Interviewer: The starting design is an antibody Fv against a HicB-like antitoxin domain-containing protein from Clostridia. How does it sit?

Target: MNKELNYYLNLTYSFNVRPDLDDGGYIVEFPDIRYCVGTGDTPEEAIGDAMIAKEEWIKAAYENQITIPEPGGSEDYNGRITLRIPKSLHRKIIETAKKEGVSANQFLNYLISTGIGKKDV

Starting design: VH: EVQLVQSGAEVKKPGSSVKVSCKASGGTFTDQYMSWVRQAPGQGLEWMGGIDLEDGETNYAQKFQGRVTITADESTSTAYMELSSLRSEDTAVYYCARARSHNSHRISWGQGTLVTVSS VL: NFMLTQPHSVSESPGKTVTISCTRSSGSLEAHKAYWYQQRPGSAPTTVIYRNSFRPSGVPDRFSGSIDSSSNSASLTISGLKTEDEADYYCQSSDVIEQISVFGGGTKLTVL

The predicted pose of the binder on its target:
Amino acid sequence: MNKELNYYLNLTYSFNVRPDLDDGGYIVEFPDIRYCVGTGDTPEEAIGDAMIAKEEWIKAAYENQITIPEPGGSEDYNGRITLRIPKSLHRKIIETAKKEGVSANQFLNYLISTGIGKKDV
Amino acid sequence: EVQLVQSGAEVKKPGSSVKVSCKASGGTFTDQYMSWVRQAPGQGLEWMGGIDLEDGETNYAQKFQGRVTITADESTSTAYMELSSLRSEDTAVYYCARARSHNSHRISWGQGTLVTVSS
Amino acid sequence: NFMLTQPHSVSESPGKTVTISCTRSSGSLEAHKAYWYQQRPGSAPTTVIYRNSFRPSGVPDRFSGSIDSSSNSASLTISGLKTEDEADYYCQSSDVIEQISVFGGGTKLTVL
Repeated sequence: MNKELNYYLNLTYSFNVRPDLDDGGYIVEFPDIRYCVGTGDTPEEAIGDAMIAKEEWIKAAYENQITIPEPGGSEDYNGRITLRIPKSLHRKIIETAKKEGVSANQFLNYLISTGIGKKDV
Repeated sequence: EVQLVQSGAEVKKPGSSVKVSCKASGGTFTDQYMSWVRQAPGQGLEWMGGIDLEDGETNYAQKFQGRVTITADESTSTAYMELSSLRSEDTAVYYCARARSHNSHRISWGQGTLVTVSS
Repeated sequence: NFMLTQPHSVSESPGKTVTISCTRSSGSLEAHKAYWYQQRPGSAPTTVIYRNSFRPSGVPDRFSGSIDSSSNSASLTISGLKTEDEADYYCQSSDVIEQISVFGGGTKLTVL
């Protein structure tokens, strides 16, 4: 690690808030910090708890010289990829997008988003 | 609320293996971390290992590395712990415990499974 | 790896206050978190303190947890002791980076 602790403590990490359907209340997770969660009976409590947990996680990682993941960012990802696909799939994407009244790019984003949302079996 | 029901007691001979099951109900199976903890008669709790039910990643205590295998079956909402090369000192009650993550405060415990290893 | 050290037993009279310690051998206990479990005979453990100092719903507020960073230790404090508090108490902590967990050896609380 070639940066000081305060650099990492001042980074902005995105977080998600969701109801905890299993245990009640709310869960807050940081996509970029695995296993760092906050919980609470209200969203506000869960967010506060998560911010404490994040700070403590970063301090622990820094003290143990473990690489601290930085926020997954626009800096490393520009939102562009190049695909090579079979001609038949390409035609199906174009035809289906036209039928739905969207661009091929919009339709692909929809398909990719739903596919990423699936759980492995 | 998630409920954990474990398989019944077993009597095993030294050198054999045991596989204990832990069926989860009342919750989302893959959104959990499942740990296995044992307790020998009159002794304390001992963490054996666990599995992240979302991606199947396992972690094991060093003491059990090489003898324990933890798996899960999403289709039946069941986690498994298999302990091989059994010895008499493996006689214990084996618990499964469920949490959101290693840091989770809301831990549900199974009822325990007694495994007796005797000749 | 790390170890958690607890006293083997503690005792105190009803109505009094008891403190059970838990010392972590390496790595910050405050940052990696301390958990406390109560286990009555014949029962599975139940959580009384999580992430250093928080109480689950349903746990009486006479149970409290704290961290002493200078000694790298946690304390479970039970005030207004009742006879039903007689149980084994375990601390537990993890390595939040490597995702392993360790229990302390447990402390038998006797309420005399």

Designer: The structures and binding outcomes here are computational estimates, and none has been measured. Numbering is sequential along each chain; antibody residues are marked heavy or light, and the rest are the target's.

Heavy Arg98, Arg100 and Arg106 in CDR-H3 meet an acidic patch of Asp20, Asp22, Asp23 and Asp41, while CDR-H2 engages Arg34 and Tyr35. Light Arg51 pairs with Asp49, and light Val96 and Ile97 rest against Trp57 on a helix.

Interviewer: Light A31N changes a CDR-L1 alanine that grazes Glu56. Does it impair binding?

Designer: Probably, by the prediction. No reliable pose emerges, so the cause is unclear, and the start remains the baseline.

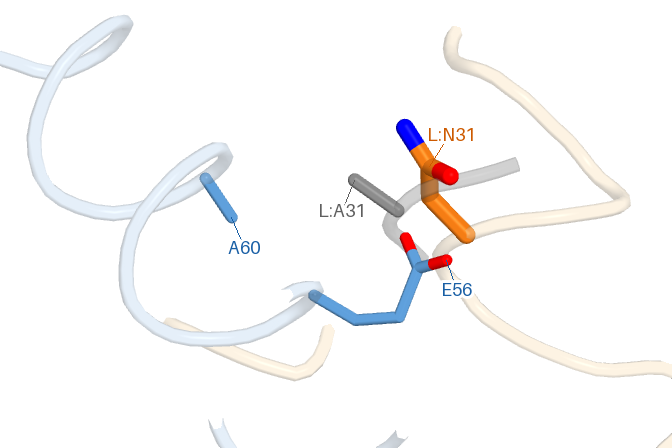
Light A31N near Glu56 and Ala60, with the old side chain gray, the new one orange and target residues blue. Here and below, any dashes link polar atoms that lie close in one sampled model; the text goes by what most predictions agree on, which may be fewer bonds.

Interviewer: Heavy T28Y replaces a CDR-H1 threonine whose backbone hydrogen-bonds to Asp22. What is the impact on binding strength?

Designer: Predicted strength decreases, so threonine stays. The variant's placement is uncertain, but a bulky ring may disturb the loop's approach to Asp22.

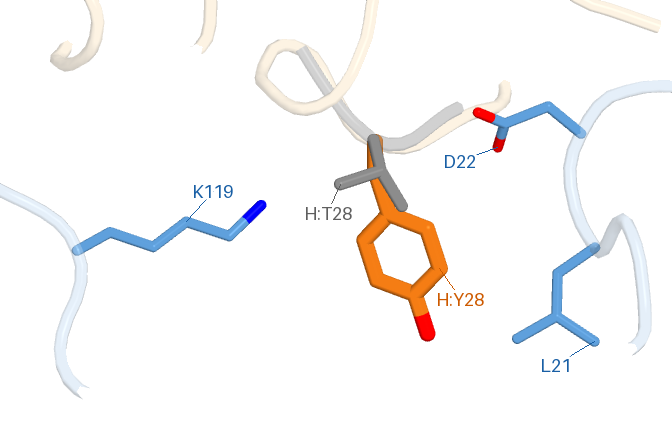
Heavy T28Y laid onto the baseline pose, near Leu21, Asp22 and Lys119.

Interviewer: Light Q99R alters a CDR-L3 glutamine lying against Tyr35. Does it leave binding unchanged?

Designer: No, predicted binding goes up greatly, and this becomes the baseline. Arginine still lies against Tyr35, and its long side chain and flat, charged tip may suit the ring better. The pose also shifts: heavy Glu54 pairs with Arg80, heavy Arg100 meets Thr39 and heavy Ser101 meets Val37, while heavy Asp52 loses its salt bridge to Arg34.

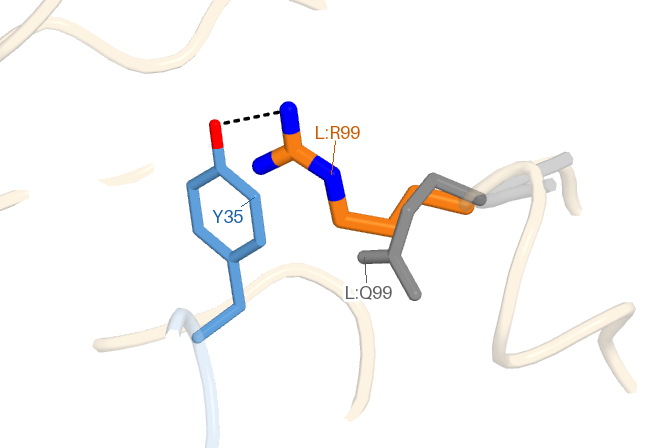
Light Q99R beside Tyr35, with the old binder laid onto the new pose.

Interviewer: Light S28F and R51K come together. The CDR-L1 serine hydrogen-bonds to Glu63; the CDR-L2 arginine bridges Asp49 and Glu56 and lies across Ile52 and Ala53. Can you tell me whether they damage the interface?

Designer: Yes, binding is expected to suffer badly, and neither is kept. There is no dependable pose. Phenylalanine cannot make serine's hydrogen bond, and lysine may span two acids less well, but their effects cannot be separated.

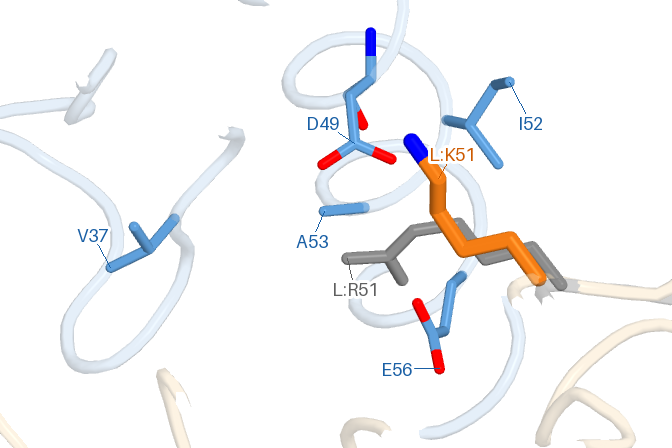
Light R51K laid onto the baseline pose, near Asp49, Ile52, Ala53 and Glu56.

Interviewer: Light A31W replaces the alanine that now nestles against Lys59 and Ala60. Is it likely to hurt the interaction?

Designer: Yes, it is predicted to hurt severely, leaving no convincing pose. With asparagine also probably worse in the starting design, I infer that there is little room beside this helix. Alanine stays.

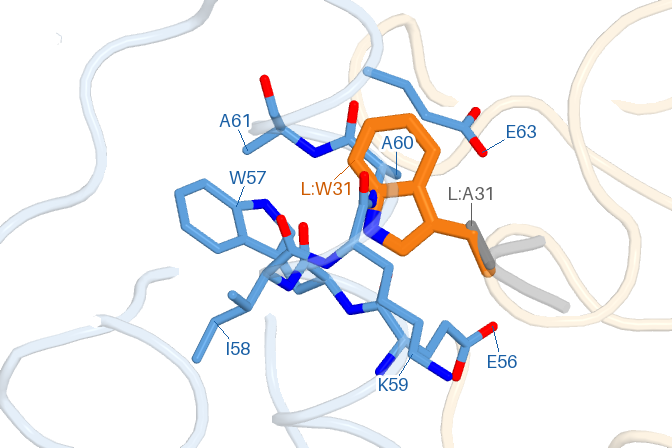
Light A31W laid onto the baseline pose, near Glu56, Lys59, Ala60 and Glu63.

Interviewer: Light G27L changes a CDR-L1 glycine that just brushes Glu63. Does it impair binding?

Designer: Yes, modelled binding is greatly impaired, so glycine stays. Leucine finds no lasting contact and the pose shifts. Heavy Asp52 regains Arg34, but CDR-H3 loses contacts with Gly24, Val37 and Thr39. Glycine may permit a loop shape that seats the whole antibody.

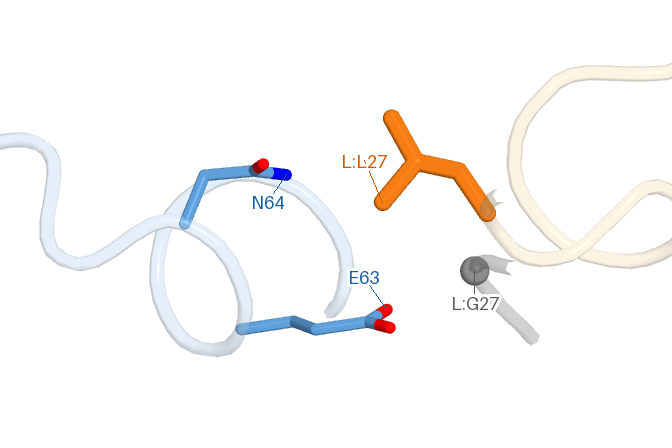
Light G27L near Glu63 and Asn64.

Interviewer: Light R51Y replaces only the arginine bridging Asp49 and Glu56. How does it affect binding strength?

Designer: Computed strength decreases sharply, and arginine is retained. No pose is trustworthy, but a neutral ring cannot form those salt bridges, which plausibly explains the drop.

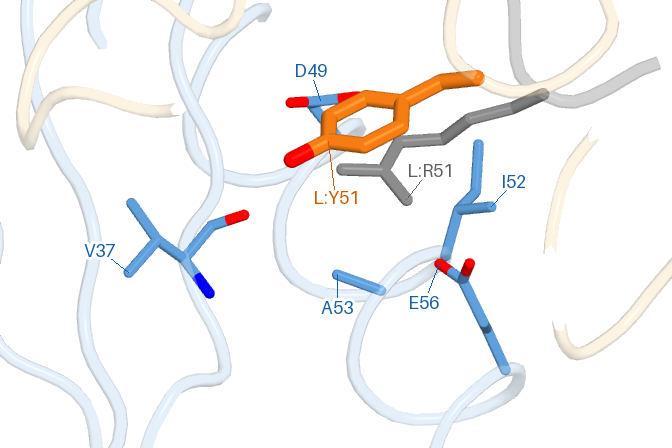
Light R51Y laid onto the baseline pose, near Asp49, Ile52 and Glu56.

Interviewer: Light R99L swaps the arginine on Tyr35 for leucine. Is binding unchanged?

Designer: No, predicted binding goes far down, with no settled pose. Arginine stays. Since it outranks both glutamine and leucine, reach and positive charge seem more useful here than hydrophobicity alone.

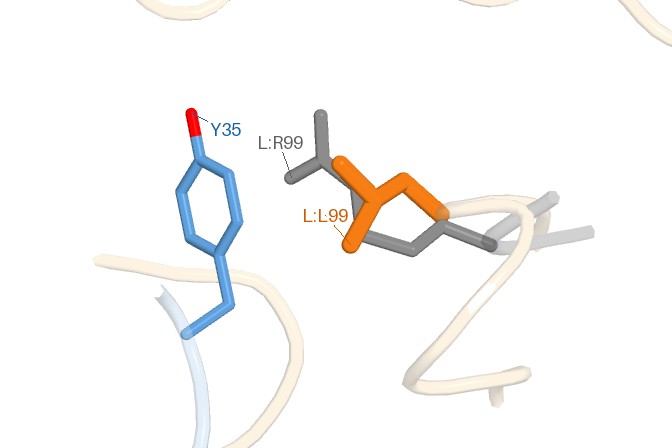
Light R99L beside Tyr35.

Interviewer: Heavy G26R and Q32H are both in CDR-H1. The glycine skims Asp22, and the glutamine has no consistent contact. Do they damage the interface?

Designer: No, they are predicted to benefit binding, and both join the baseline. The arginine holds no stable contact, the histidine only grazes Asp22 and Asp23, and heavy Arg100 comes near the like-charged Arg18. These contacts don't explain the gain, though extra positive charge near the acidic patch might contribute. Neither replacement can be credited alone.

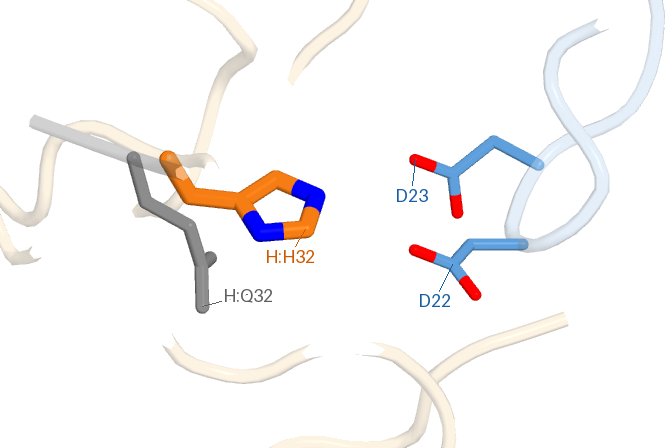
Heavy Q32H near Asp22 and Asp23.

Interviewer: Light S57T changes a CDR-L2 serine hydrogen-bonded to Asp41. Is that likely to hurt?

Designer: No, the modelled interaction stays about the same. Threonine keeps a hydroxyl and the bond, so its extra methyl seems tolerated. The baseline keeps serine.

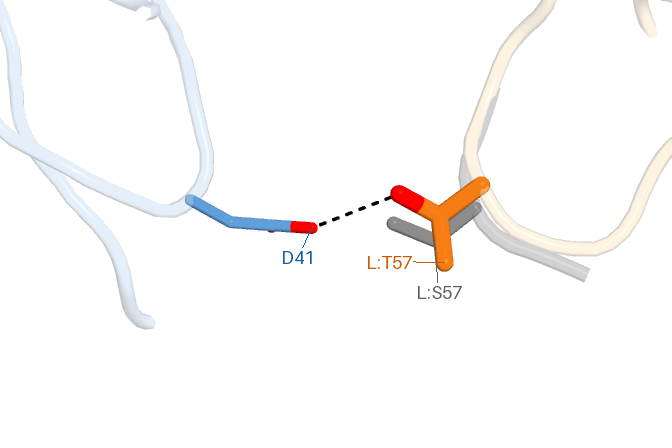
Light S57T beside Asp41.

Interviewer: Heavy R106H replaces an arginine that pairs with Asp41 and hydrogen-bonds to the backbones of Asp23, Gly24 and Gly40. Is binding impaired?

Designer: Yes, heavily in the prediction, so arginine stays. Histidine makes no persistent contact, probably being too short and mostly uncharged. The pose moves, and the salt bridges from heavy Asp31 to Arg18 and heavy Arg100 to Asp22 also break.

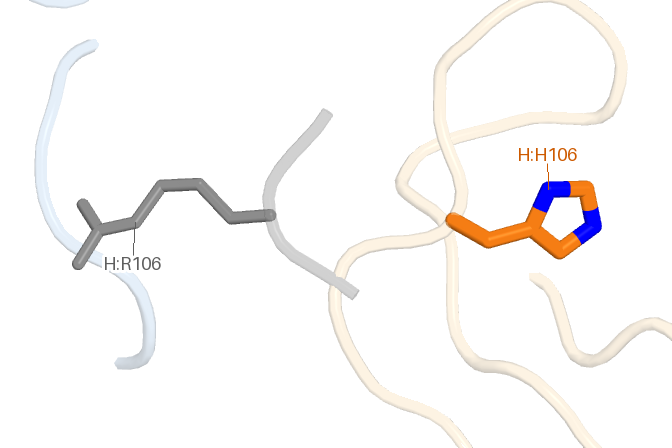
Heavy R106H, with the old binder laid onto the new pose.

Interviewer: Light K33S shortens a CDR-L1 lysine that leans on Glu56. What happens to binding strength?

Designer: Predicted strength increases, and serine enters the baseline. It hydrogen-bonds to Glu56, while heavy Asn103 gives up its own bond to that residue. Lysine was making no salt bridge, so a compact hydrogen-bond donor may simply fit better.

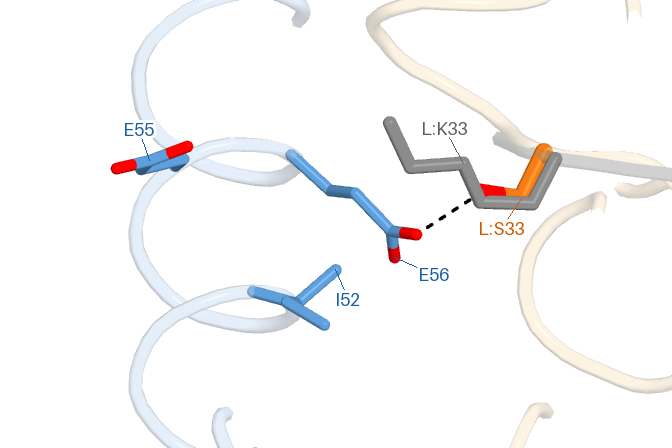
Light K33S near Ile52, Glu55 and Glu56.

Interviewer: Light S28N and R99L change the serine bonded to Glu63 and the arginine on Tyr35. Do they leave binding unchanged?

Designer: No, computed binding falls steeply, and both are dropped. Asparagine loses the Glu63 bond, leucine scarcely reaches Tyr35, and light Ala31 comes away from Lys59 and Ala60. Light R99L was already very costly alone, so the asparagine's share is unknown.

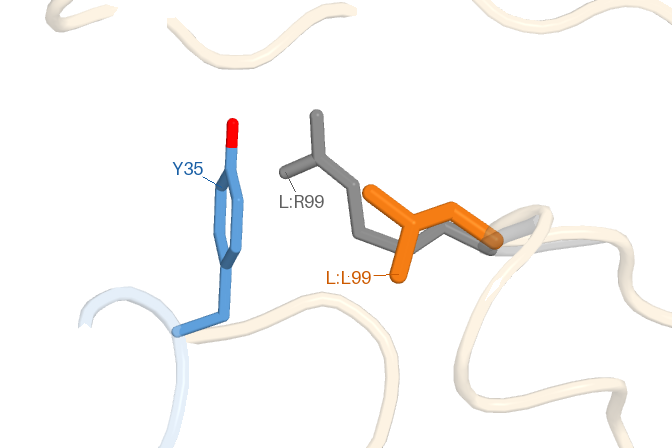
Light R99L beside Tyr35, with the old binder laid onto the new pose.

Interviewer: Light S33Y and I97Y replace the serine bonded to Glu56 and a CDR-L3 isoleucine tucked among Trp57, Ala60, Ala61 and Ile66. Would you say they damage the interface?

Designer: Yes, binding is expected to suffer greatly, and the baseline stands. Without a reliable pose I can only suggest that one or both rings crowd the helix.

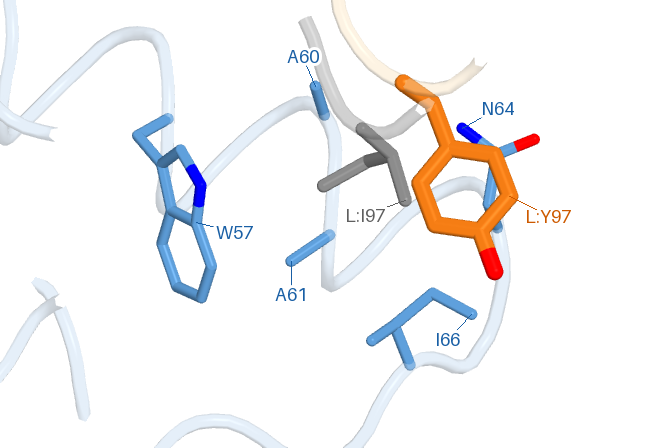
Light I97Y near Trp57, Ala60, Ala61 and Ile66.

Interviewer: Heavy R100K changes an arginine that pairs with Asp20 and Asp22, rests on Ile27 and Thr39, and sits near Arg18. Is it likely to hurt the interaction?

Designer: No, the predicted interaction stays much the same, so the baseline keeps arginine. Lysine preserves those salt bridges and the packing, adds a bridge to Asp23 and avoids Arg18, although heavy Asp31 now approaches the like-charged Asp22. Either long, positive side chain seems to serve.

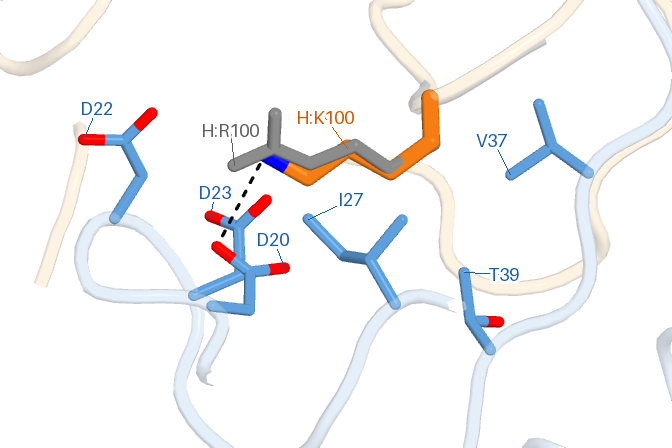
Heavy R100K near Asp20, Asp22, Asp23, Ile27 and Thr39, with the old binder laid onto the new pose.

Interviewer: Heavy H105N and R106N alter a CDR-H3 histidine lightly touching Thr39 and Asp49, and the arginine holding Asp41 and nearby backbone. Do they impair binding?

Designer: Yes, predicted binding is impaired, and neither is kept. Heavy Asn105 hydrogen-bonds to Thr39, but heavy Asn106 merely brushes Asp23. Given heavy R106H, losing the arginine's network is the likelier cause, though this pair doesn't isolate it.

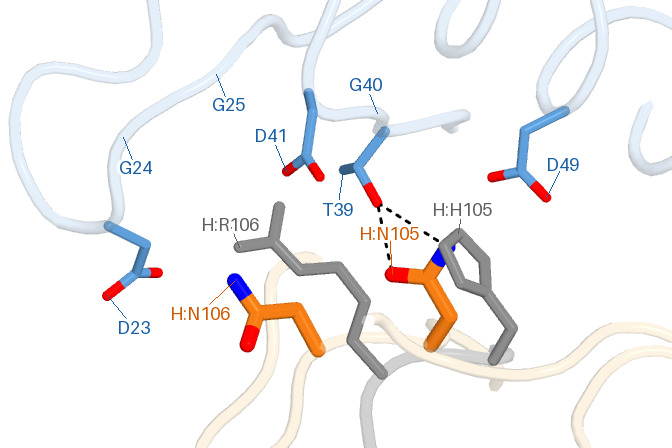
Heavy H105N and R106N near Asp23, Thr39, Asp41 and Asp49.

Interviewer: Which design ranks best overall?

Designer: The one carrying light Q99R and K33S with heavy G26R and Q32H. It is predicted to bind far better than the start, and its interface is modelled with confidence.

Final design: VH: EVQLVQSGAEVKKPGSSVKVSCKASRGTFTDHYMSWVRQAPGQGLEWMGGIDLEDGETNYAQKFQGRVTITADESTSTAYMELSSLRSEDTAVYYCARARSHNSHRISWGQGTLVTVSS VL: NFMLTQPHSVSESPGKTVTISCTRSSGSLEAHSAYWYQQRPGSAPTTVIYRNSFRPSGVPDRFSGSIDSSSNSASLTISGLKTEDEADYYCQSSDVIERISVFGGGTKLTVL

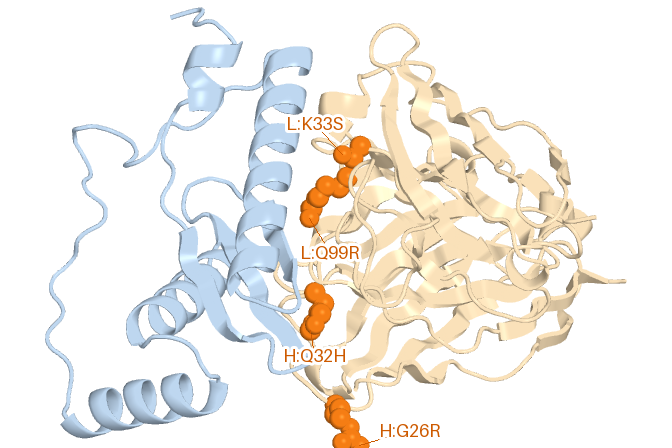
The whole final complex, with the target pale blue, the binder pale orange and side chains that differ from the start as orange spheres.

Interviewer: What does this target want from a binder?

Designer: The predictions favor long, positive side chains at its acidic patches: arginine at heavy 106 for Asp41 and nearby backbone, arginine at light 51 for Asp49 and Glu56, and arginine or lysine at heavy 100. They also favor arginine at light 99 against Tyr35, and heavy Arg26 with His32 as a pair.

Along the helix, they favor small residues, light Gly27, Ala31 and Ser33. Light Ser28 and the hydrophobic light Ile97 look worth keeping too, though they are changed only in pairs. They disfavor bulk in CDR-L1, tyrosine at heavy 28, and trading the key arginines for shorter or neutral side chains.